Residue replacements in a minibinder against Dolichospermum Cmr5

The starting design was an 80-residue helical minibinder directed at Cmr5, a CRISPR type III-B/RAMP module-associated protein from Dolichospermum. All structures and binding effects described here were inferred by computation, and none was measured.

Target sequence: MTFDPRTIATPTYDALNNLRNLHRQDDTRLKQQKSQAVELYTYLSTWGIMRLKAEEMALPDGMMGKRQVVQKFFECLQTISETQNLSGQQGLTTLKNLNTDEYLGITGLGLALAQEFSFWATAIYAGIEGE

Starting sequence: HLTRRERWARREAEILRGQLRFLRRRLARAKKGDSALSPEEVEELIEAIYRRSEDAIRRRFPPDEERERALRELREIYLQ

Computed backbone of the complex, before any changes:
């Protein structure tokens, strides 16, 4: 079978497109979504996956657009890594309890997924000024 | 005496080894039908992780012999 790169790209495109469609064109939450998605790879590669999960839990309702992106990222990551209880409130505990190979593998998938999020955000949020 | 870049590259290689141990176990499960992902989809994830590691080396090193040694090590890990 020839390599098909869409295993990560299609879920990422669908995820961001669905988030964009939650809000009207002029909603500030779209600016927040763009800002978070564009920065996602850099954040993850700098601070690590546990800090990104903690950020999801710490973002206030005034930053709902940013929280939406991080939450969707972990939903996608849970699916492609087949790691139970990664999305949602138990995610930090799940990450804390991973063995070394699991942590490294899930982090690697997270970095690949975040690259796709950052790449597709430019197209999906075209015309939206990020924050 | 390893340079700062050489220590970093050695660490990246060890990280990739662990990442691929994880994904190769997942590939084996997918081949048995014990996964929601097909074996082809897991192979795509393996390729994506390898390419990210390769890109990280290319961004960190100029096109020199040190970079080529680091890339060769990653390729050896990937072909295991």
């Amino acid at each position: 079978m020839t390599f098909d790169p869409r295993t990560i790209a299609t879920p990422t495109y669908d995820a961001l497109n669905n988030l964009r469609n939650l809000h009207r064109q002029d909603d500030t939450r779209l600016k927040q979504q763009k800002s978070q998605a564009v920065e996602l790879y850099t954040y993850l590669s700098t601070w690590g996956i546990m800090r990104l999960k903690a950020e999801e839990m710490a973002l206030p309702d005034g930053m709902m657009g940013k929280r939406q992106v991080v939450q969707k990222f972990f939903e996608c990551l849970q699916t492609i890594s087949e790691t139970q209880n990664l999305s949602g409130q138990q995610g930090l505990t799940t990450l804390k309890n991973l063995n070394t190979d699991e942590y490294l593998g899930i982090t690697g998938l997270g970095l690949a997924l975040a690259q796709e999020f950052s790449f597709w955000a430019t197209a999906i949020y075209a015309g939206i000024e990020g924050e | 005496h390893l340079t700062r870049r050489e220590r970093w590259a050695r660490r990246e290689a060890e990280i990739l080894r662990g990442q691929l141990r994880f994904l190769r176990r997942r590939l084996a499960r997918a081949k048995k039908g014990d996964s929601a992902l097909s074996p082809e989809e897991v192979e795509e994830l393996i390729e994506a992780i390898y390419r990210r590691s390769e890109d990280a080396i290319r961004r960190r090193f100029p096109p020199d012999e040190e970079r080529e040694r680091a890339l060769r090590e990653l390729r050896e890990i990937y072909l295991q």

The binder sat on the target through its first two helices and the loop between them. On helix 1, I15, Q19, F22 and L23 lay along the target helix spanning D101 to L109, and R21 and R25 formed salt bridges with target D101. R26 and loop residues S35, A36 and L37 met target I80 to E82. On helix 2, positions 40, 41, 44, 47 and 51 faced the target's N-terminal stretch, while L45, I49 and R52 covered target I8, G108, L109 and L111.

Replacements always refer to the binder. Each mutant was compared with the parent sequence, meaning the best design up to that point.

Mutant 1. R21W, E44N and R51T gave a large predicted loss. W21 rested against target D101 and E102 but could not keep arginine's salt bridge. N44 gave up the hydrogen bonds to target T7, T51 left target F3, and the binder shifted, pulling I15 and Q19 off target L104. No single replacement could be blamed.

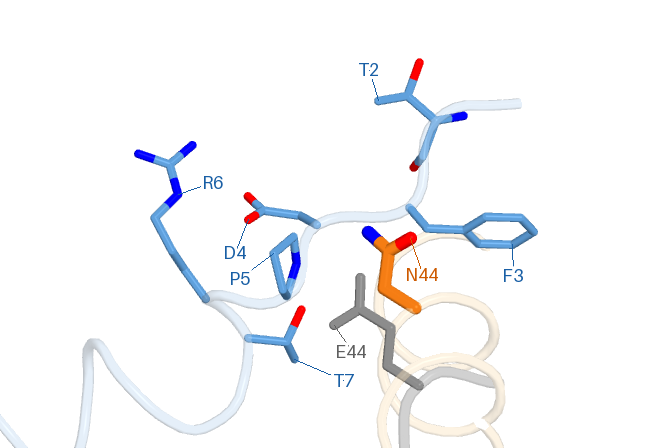
E44N beside target T2 to T7, with the old side chain in gray, the new one in orange and target residues in blue. These views use one predicted model apiece and draw its polar contacts as dashes; the description keeps to bonds found in a majority of the models.

Mutant 2. With R26Y, S35T and A48E, the predicted effect was strongly negative. Y26 hydrogen-bonded to the backbone of target I80, but lost arginine's bonds to target S81 and E82. T35 only grazed E82, and E48 found little to hold. In the shifted pose, binder R29 paired with E82, while L45 came away from target I8 and L109.

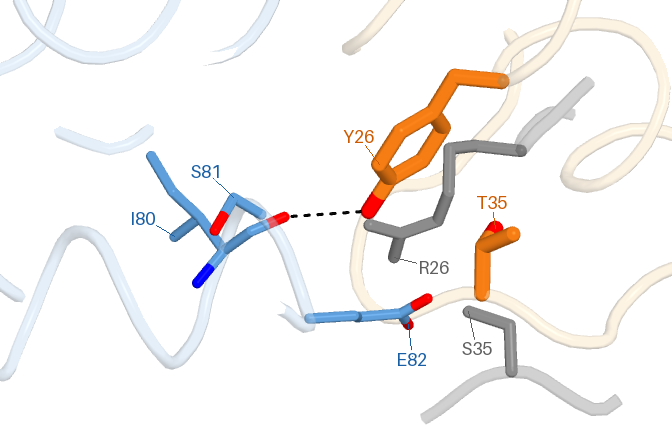
R26Y and S35T beside target I80, S81 and E82.

Mutant 3. L45E made the design much less likely to bind, by the model. Leucine had nestled against target T7, I8 and L109, and with glutamate the binder could not be placed reliably. Burying a charge on this mostly nonpolar patch was the likely cost.

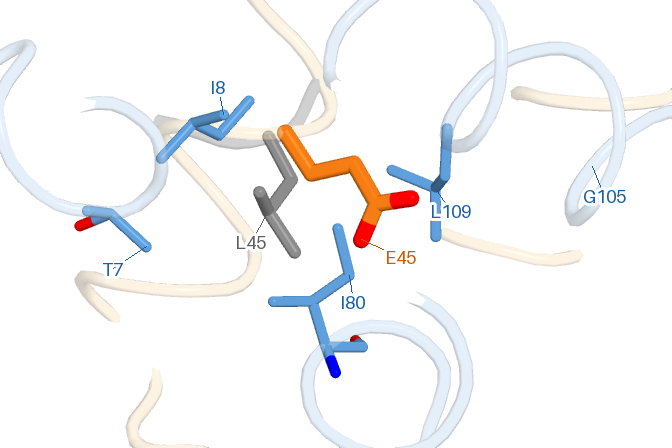
L45E laid onto the parent's pose, among target T7, I8, I80, G105 and L109.

Mutant 4. R26A produced a large predicted loss. Arginine had hydrogen-bonded to the backbone of target S81 and formed a salt bridge with target E82. Alanine could do neither, and no dependable pose emerged. Together with the tyrosine mutant, this suggested a need for a long, positive hydrogen-bond donor.

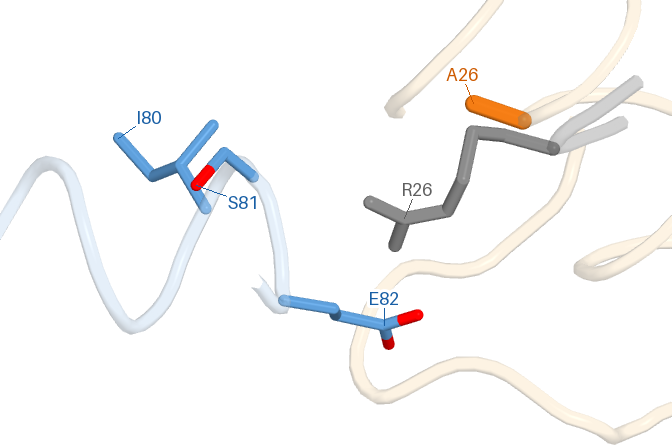
R26A near target I80, S81 and E82.

Mutant 5. R51Q left predicted binding about the same. Arginine had lain against target F3, whereas glutamine only brushed it, so that contact appeared to contribute little. The parent sequence was kept.

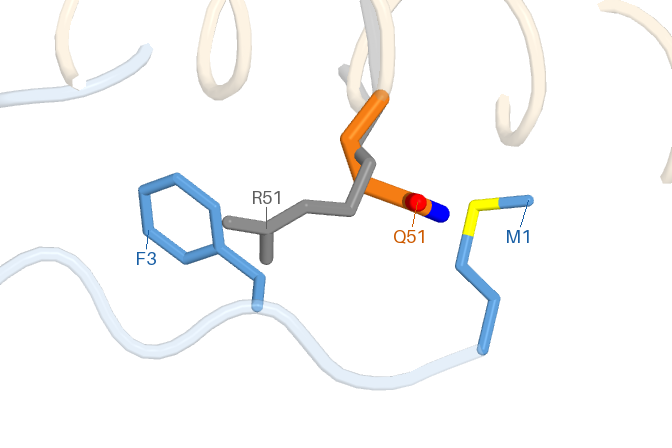
R51Q beside target M1 and F3.

Mutant 6. For R21M, the predicted effect was strongly negative. Methionine retained a long side chain but lacked the charge that had paired with target D101, and the pose became uncertain. The salt bridge therefore seemed important, consistent with the tryptophan in mutant 1.

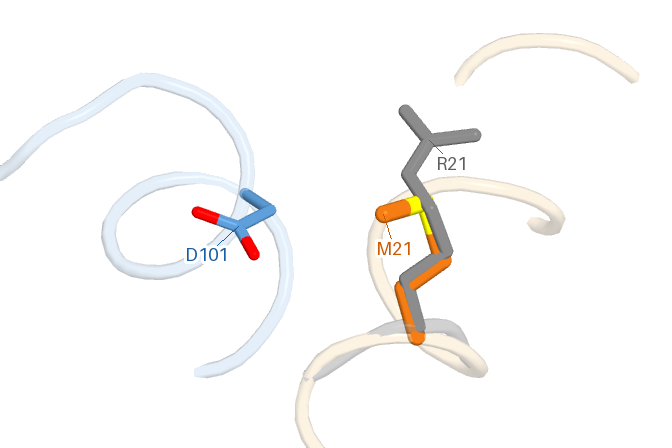
R21M near target D101.

Mutant 7. E44H brought no appreciable predicted change. Glutamate had hydrogen-bonded to both the side chain and backbone of target T7, while sitting near the like charge of target D4. Histidine removed that charge and kept the side-chain bond, but lost the backbone bond. These effects may have cancelled, and the parent sequence stood.

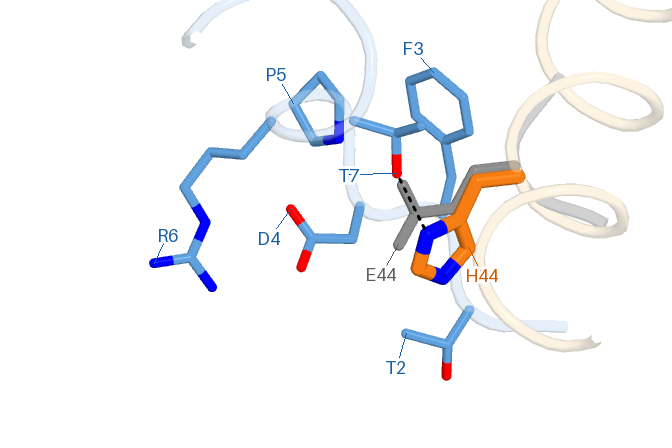
E44H beside target T2 to T7.

Mutant 8. E44D with L79D gave a predicted gain. The shorter D44 kept a hydrogen bond to target T7, exchanged the T7 backbone bond for one to the backbone of target D4, and also touched target F3. Position 79, on helix 3, had no stable target contact before or after. A closer fit at 44 was the more visible explanation, although the replacements were not separated. Both entered the parent sequence.

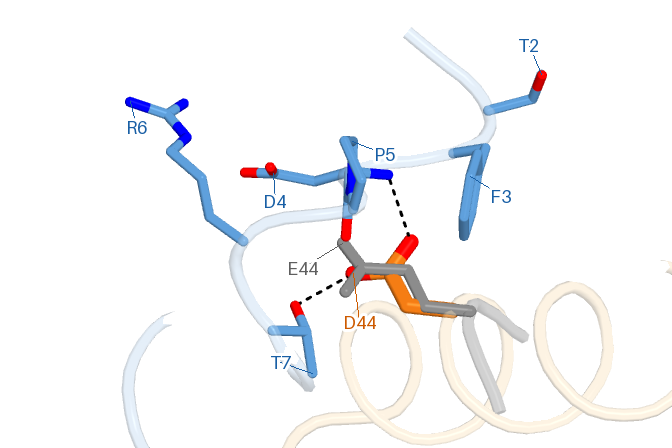
E44D beside target T2 to T7.

Mutant 9. The I49A and R52Q mutant was less likely to bind, by the model. Isoleucine had covered target G108 and L109, whereas alanine scarcely reached the surface, and binder L45 also lost L109. Q52 preserved the parent's hydrogen bond to target Y41 and contact with L111, adding target A112 and Q115. Thinner nonpolar cover over L109 was a plausible cause, though the lost charge at 52 could also have mattered.

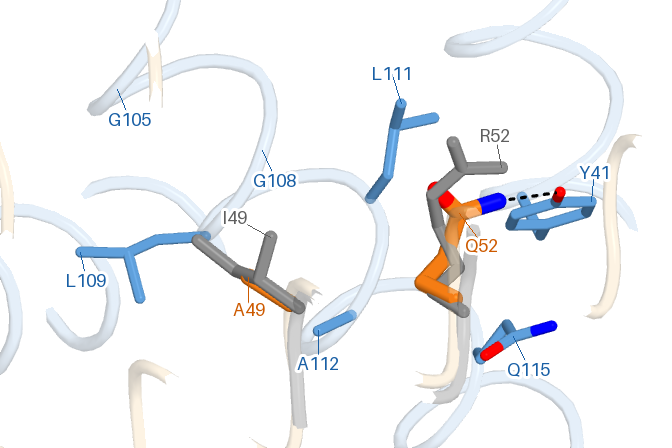
R52Q and I49A near target Y41, G108, L109, L111, A112 and Q115.

Mutant 10. A large predicted loss followed Q19H, R21K and R25L. H19 stayed against target L104 and G108 but lost glutamine's hydrogen bond to the L104 backbone. K21 kept the salt bridge with target D101. R25 had only skimmed D101 in this parent, and L25 made no lasting contact; binder F22 also slipped off D101. These modest changes did not clearly explain so large an effect.

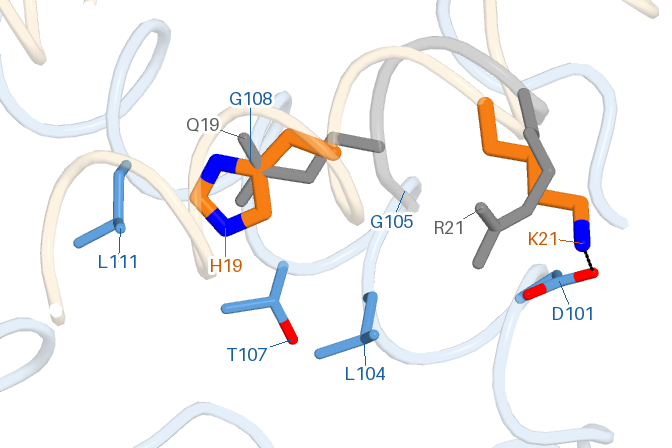
Q19H and R21K near target D101, L104, G105 and G108.

Mutant 11. F22L, E41T and R52L had a strongly negative predicted effect. No trustworthy pose remained to inspect. In the parent, the F22 ring had spread over target D101, E102, G105 and I106, E41 had touched target T7, and R52 had hydrogen-bonded to target Y41. Losing the ring or that bond could each have contributed.

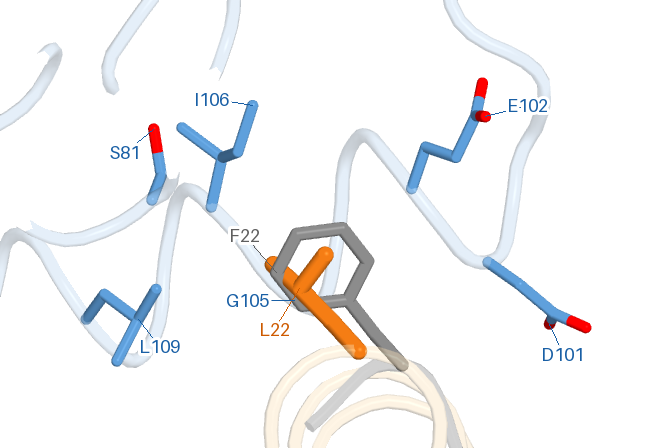
F22L near target D101, E102, G105, I106 and L109.

Mutant 12. With F22W and R25H, predicted binding was essentially unchanged. Tryptophan kept the contacts of phenylalanine and extended to target S81 and L109, while H25 lost a marginal contact with target D101. The site evidently had room for a larger ring, perhaps because target G105 has no side chain. The extra contact brought no net benefit in this pairing, and neither replacement was retained.

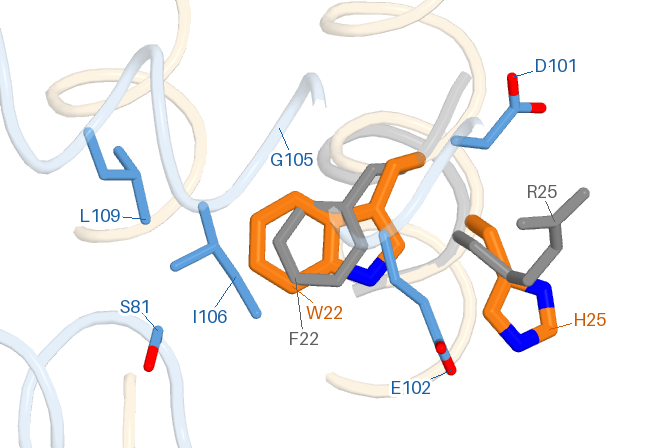
F22W and R25H near target S81, D101, E102, G105, I106 and L109.

Mutant 13. E41Q yielded a predicted gain. Glutamine lay against target T7 as glutamate had, and binder L45 regained its contact with T7. Removing a negative charge near an acidic target surface may have helped, since the contacts alone explained little. E41Q joined the parent sequence.

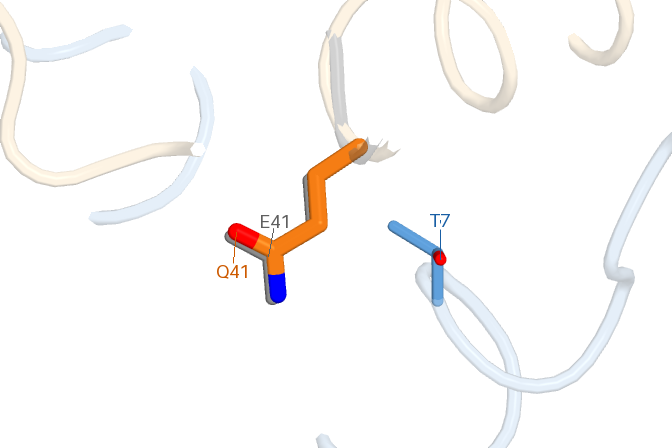
E41Q beside target T7.

Mutant 14. Q19A, R52Q and R60G left the design far less likely to bind, by the model. A19 lay on target G108 and L109 instead of bonding to L104. Q52 lost target Y41 and L111, touching only A112, and position 60 remained clear of the target. Binder W8 and E12 made new contacts, but R21 lost its salt bridge with target D101. Glycine may have loosened helix 2, though no replacement was isolated.

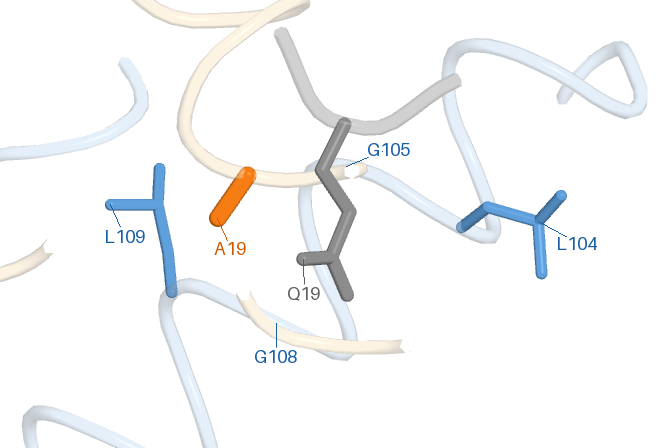
Q19A near target L104, G105, G108 and L109.

Mutant 15. R21K, F22G and R51M resulted in a large predicted loss. The model could not settle on a pose. Glycine removed the ring that had covered target G105 and I106, and it also tends to destabilize helices. That made F22G the leading suspect, although the changes facing target D101 and F3 could not be excluded.

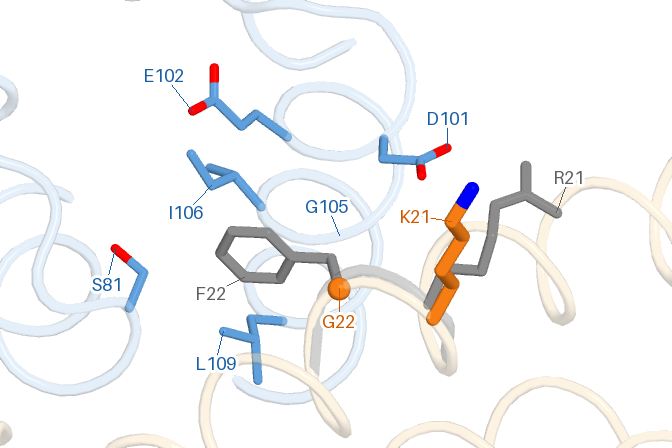
F22G and R21K laid onto the parent's pose, near target D101, E102, G105 and I106.

Mutant 16. For Q19A, E40Q and A48I, the predicted effect was positive. I48 packed against target F3 and I8, which alanine had hardly reached. Q40 added a hydrogen bond to the backbone of target T2, where the parent's glutamate had no stable contact. A19 gave up the bond to target L104, but binder E14 and I15 settled against L104 and T107, respectively. Credit could not be divided, though the Q19 bond was evidently dispensable in this setting. All three replacements were kept.

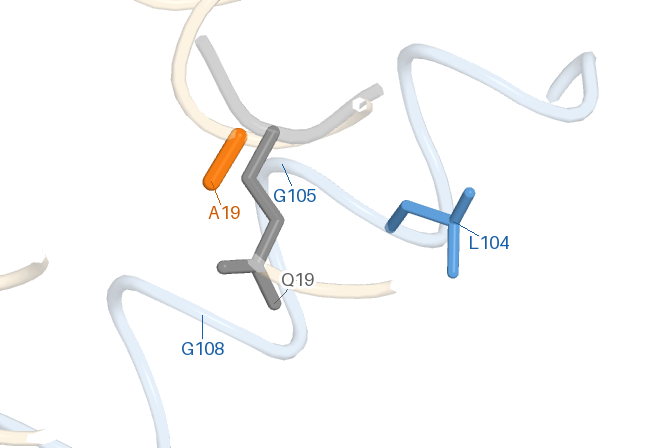
Q19A near target L104, G105 and G108.

Mutant 16 was the best design overall. It carried Q19A, E40Q, E41Q, E44D, A48I and L79D, had a confidently modelled interface, and showed a large predicted gain over the start.

Final sequence: HLTRRERWARREAEILRGALRFLRRRLARAKKGDSALSPQQVEDLIEIIYRRSEDAIRRRFPPDEERERALRELREIYDQ

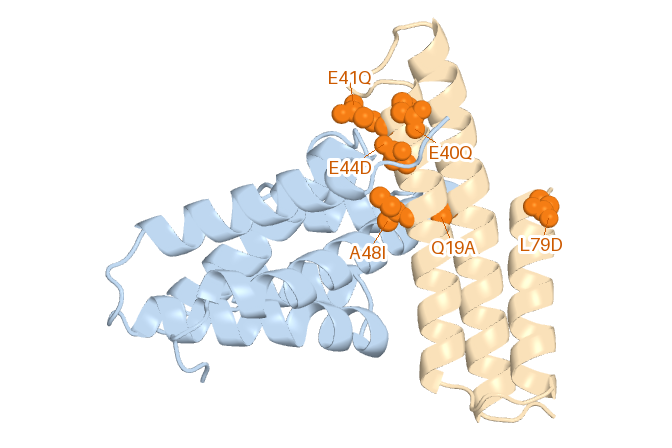
The final complex, with the target in pale blue, the binder in pale orange and side chains that differ from the start as orange spheres.

Against this target, the predictions favored a nonpolar center bordered by well-placed polar groups. The clearest preferences came from single replacements: leucine at binder position 45 over target T7 and L109, arginine at 21 for target D101, and arginine at 26 for the S81 and E82 region. An aromatic ring at 22 over target G105, isoleucine at 49 over L109 and isoleucine at 48 against F3 and I8 were also favored, on the weaker evidence of combined replacements.

Along the target's N-terminal stretch, the predictions favored neutral glutamine at binder position 41. Glutamine at 40 and aspartate at 44, both bonding to exposed target backbone, accompanied predicted gains. R52 held target Y41 and L111 in the best design, but was never tested alone. Position 51 tolerated glutamine, and position 19 could be alanine in the right combination.

The changes the predictions argued against were a charge at 45, loss of the positive charge at 21 or 26 and, less certainly, smaller side chains at 22 or 49.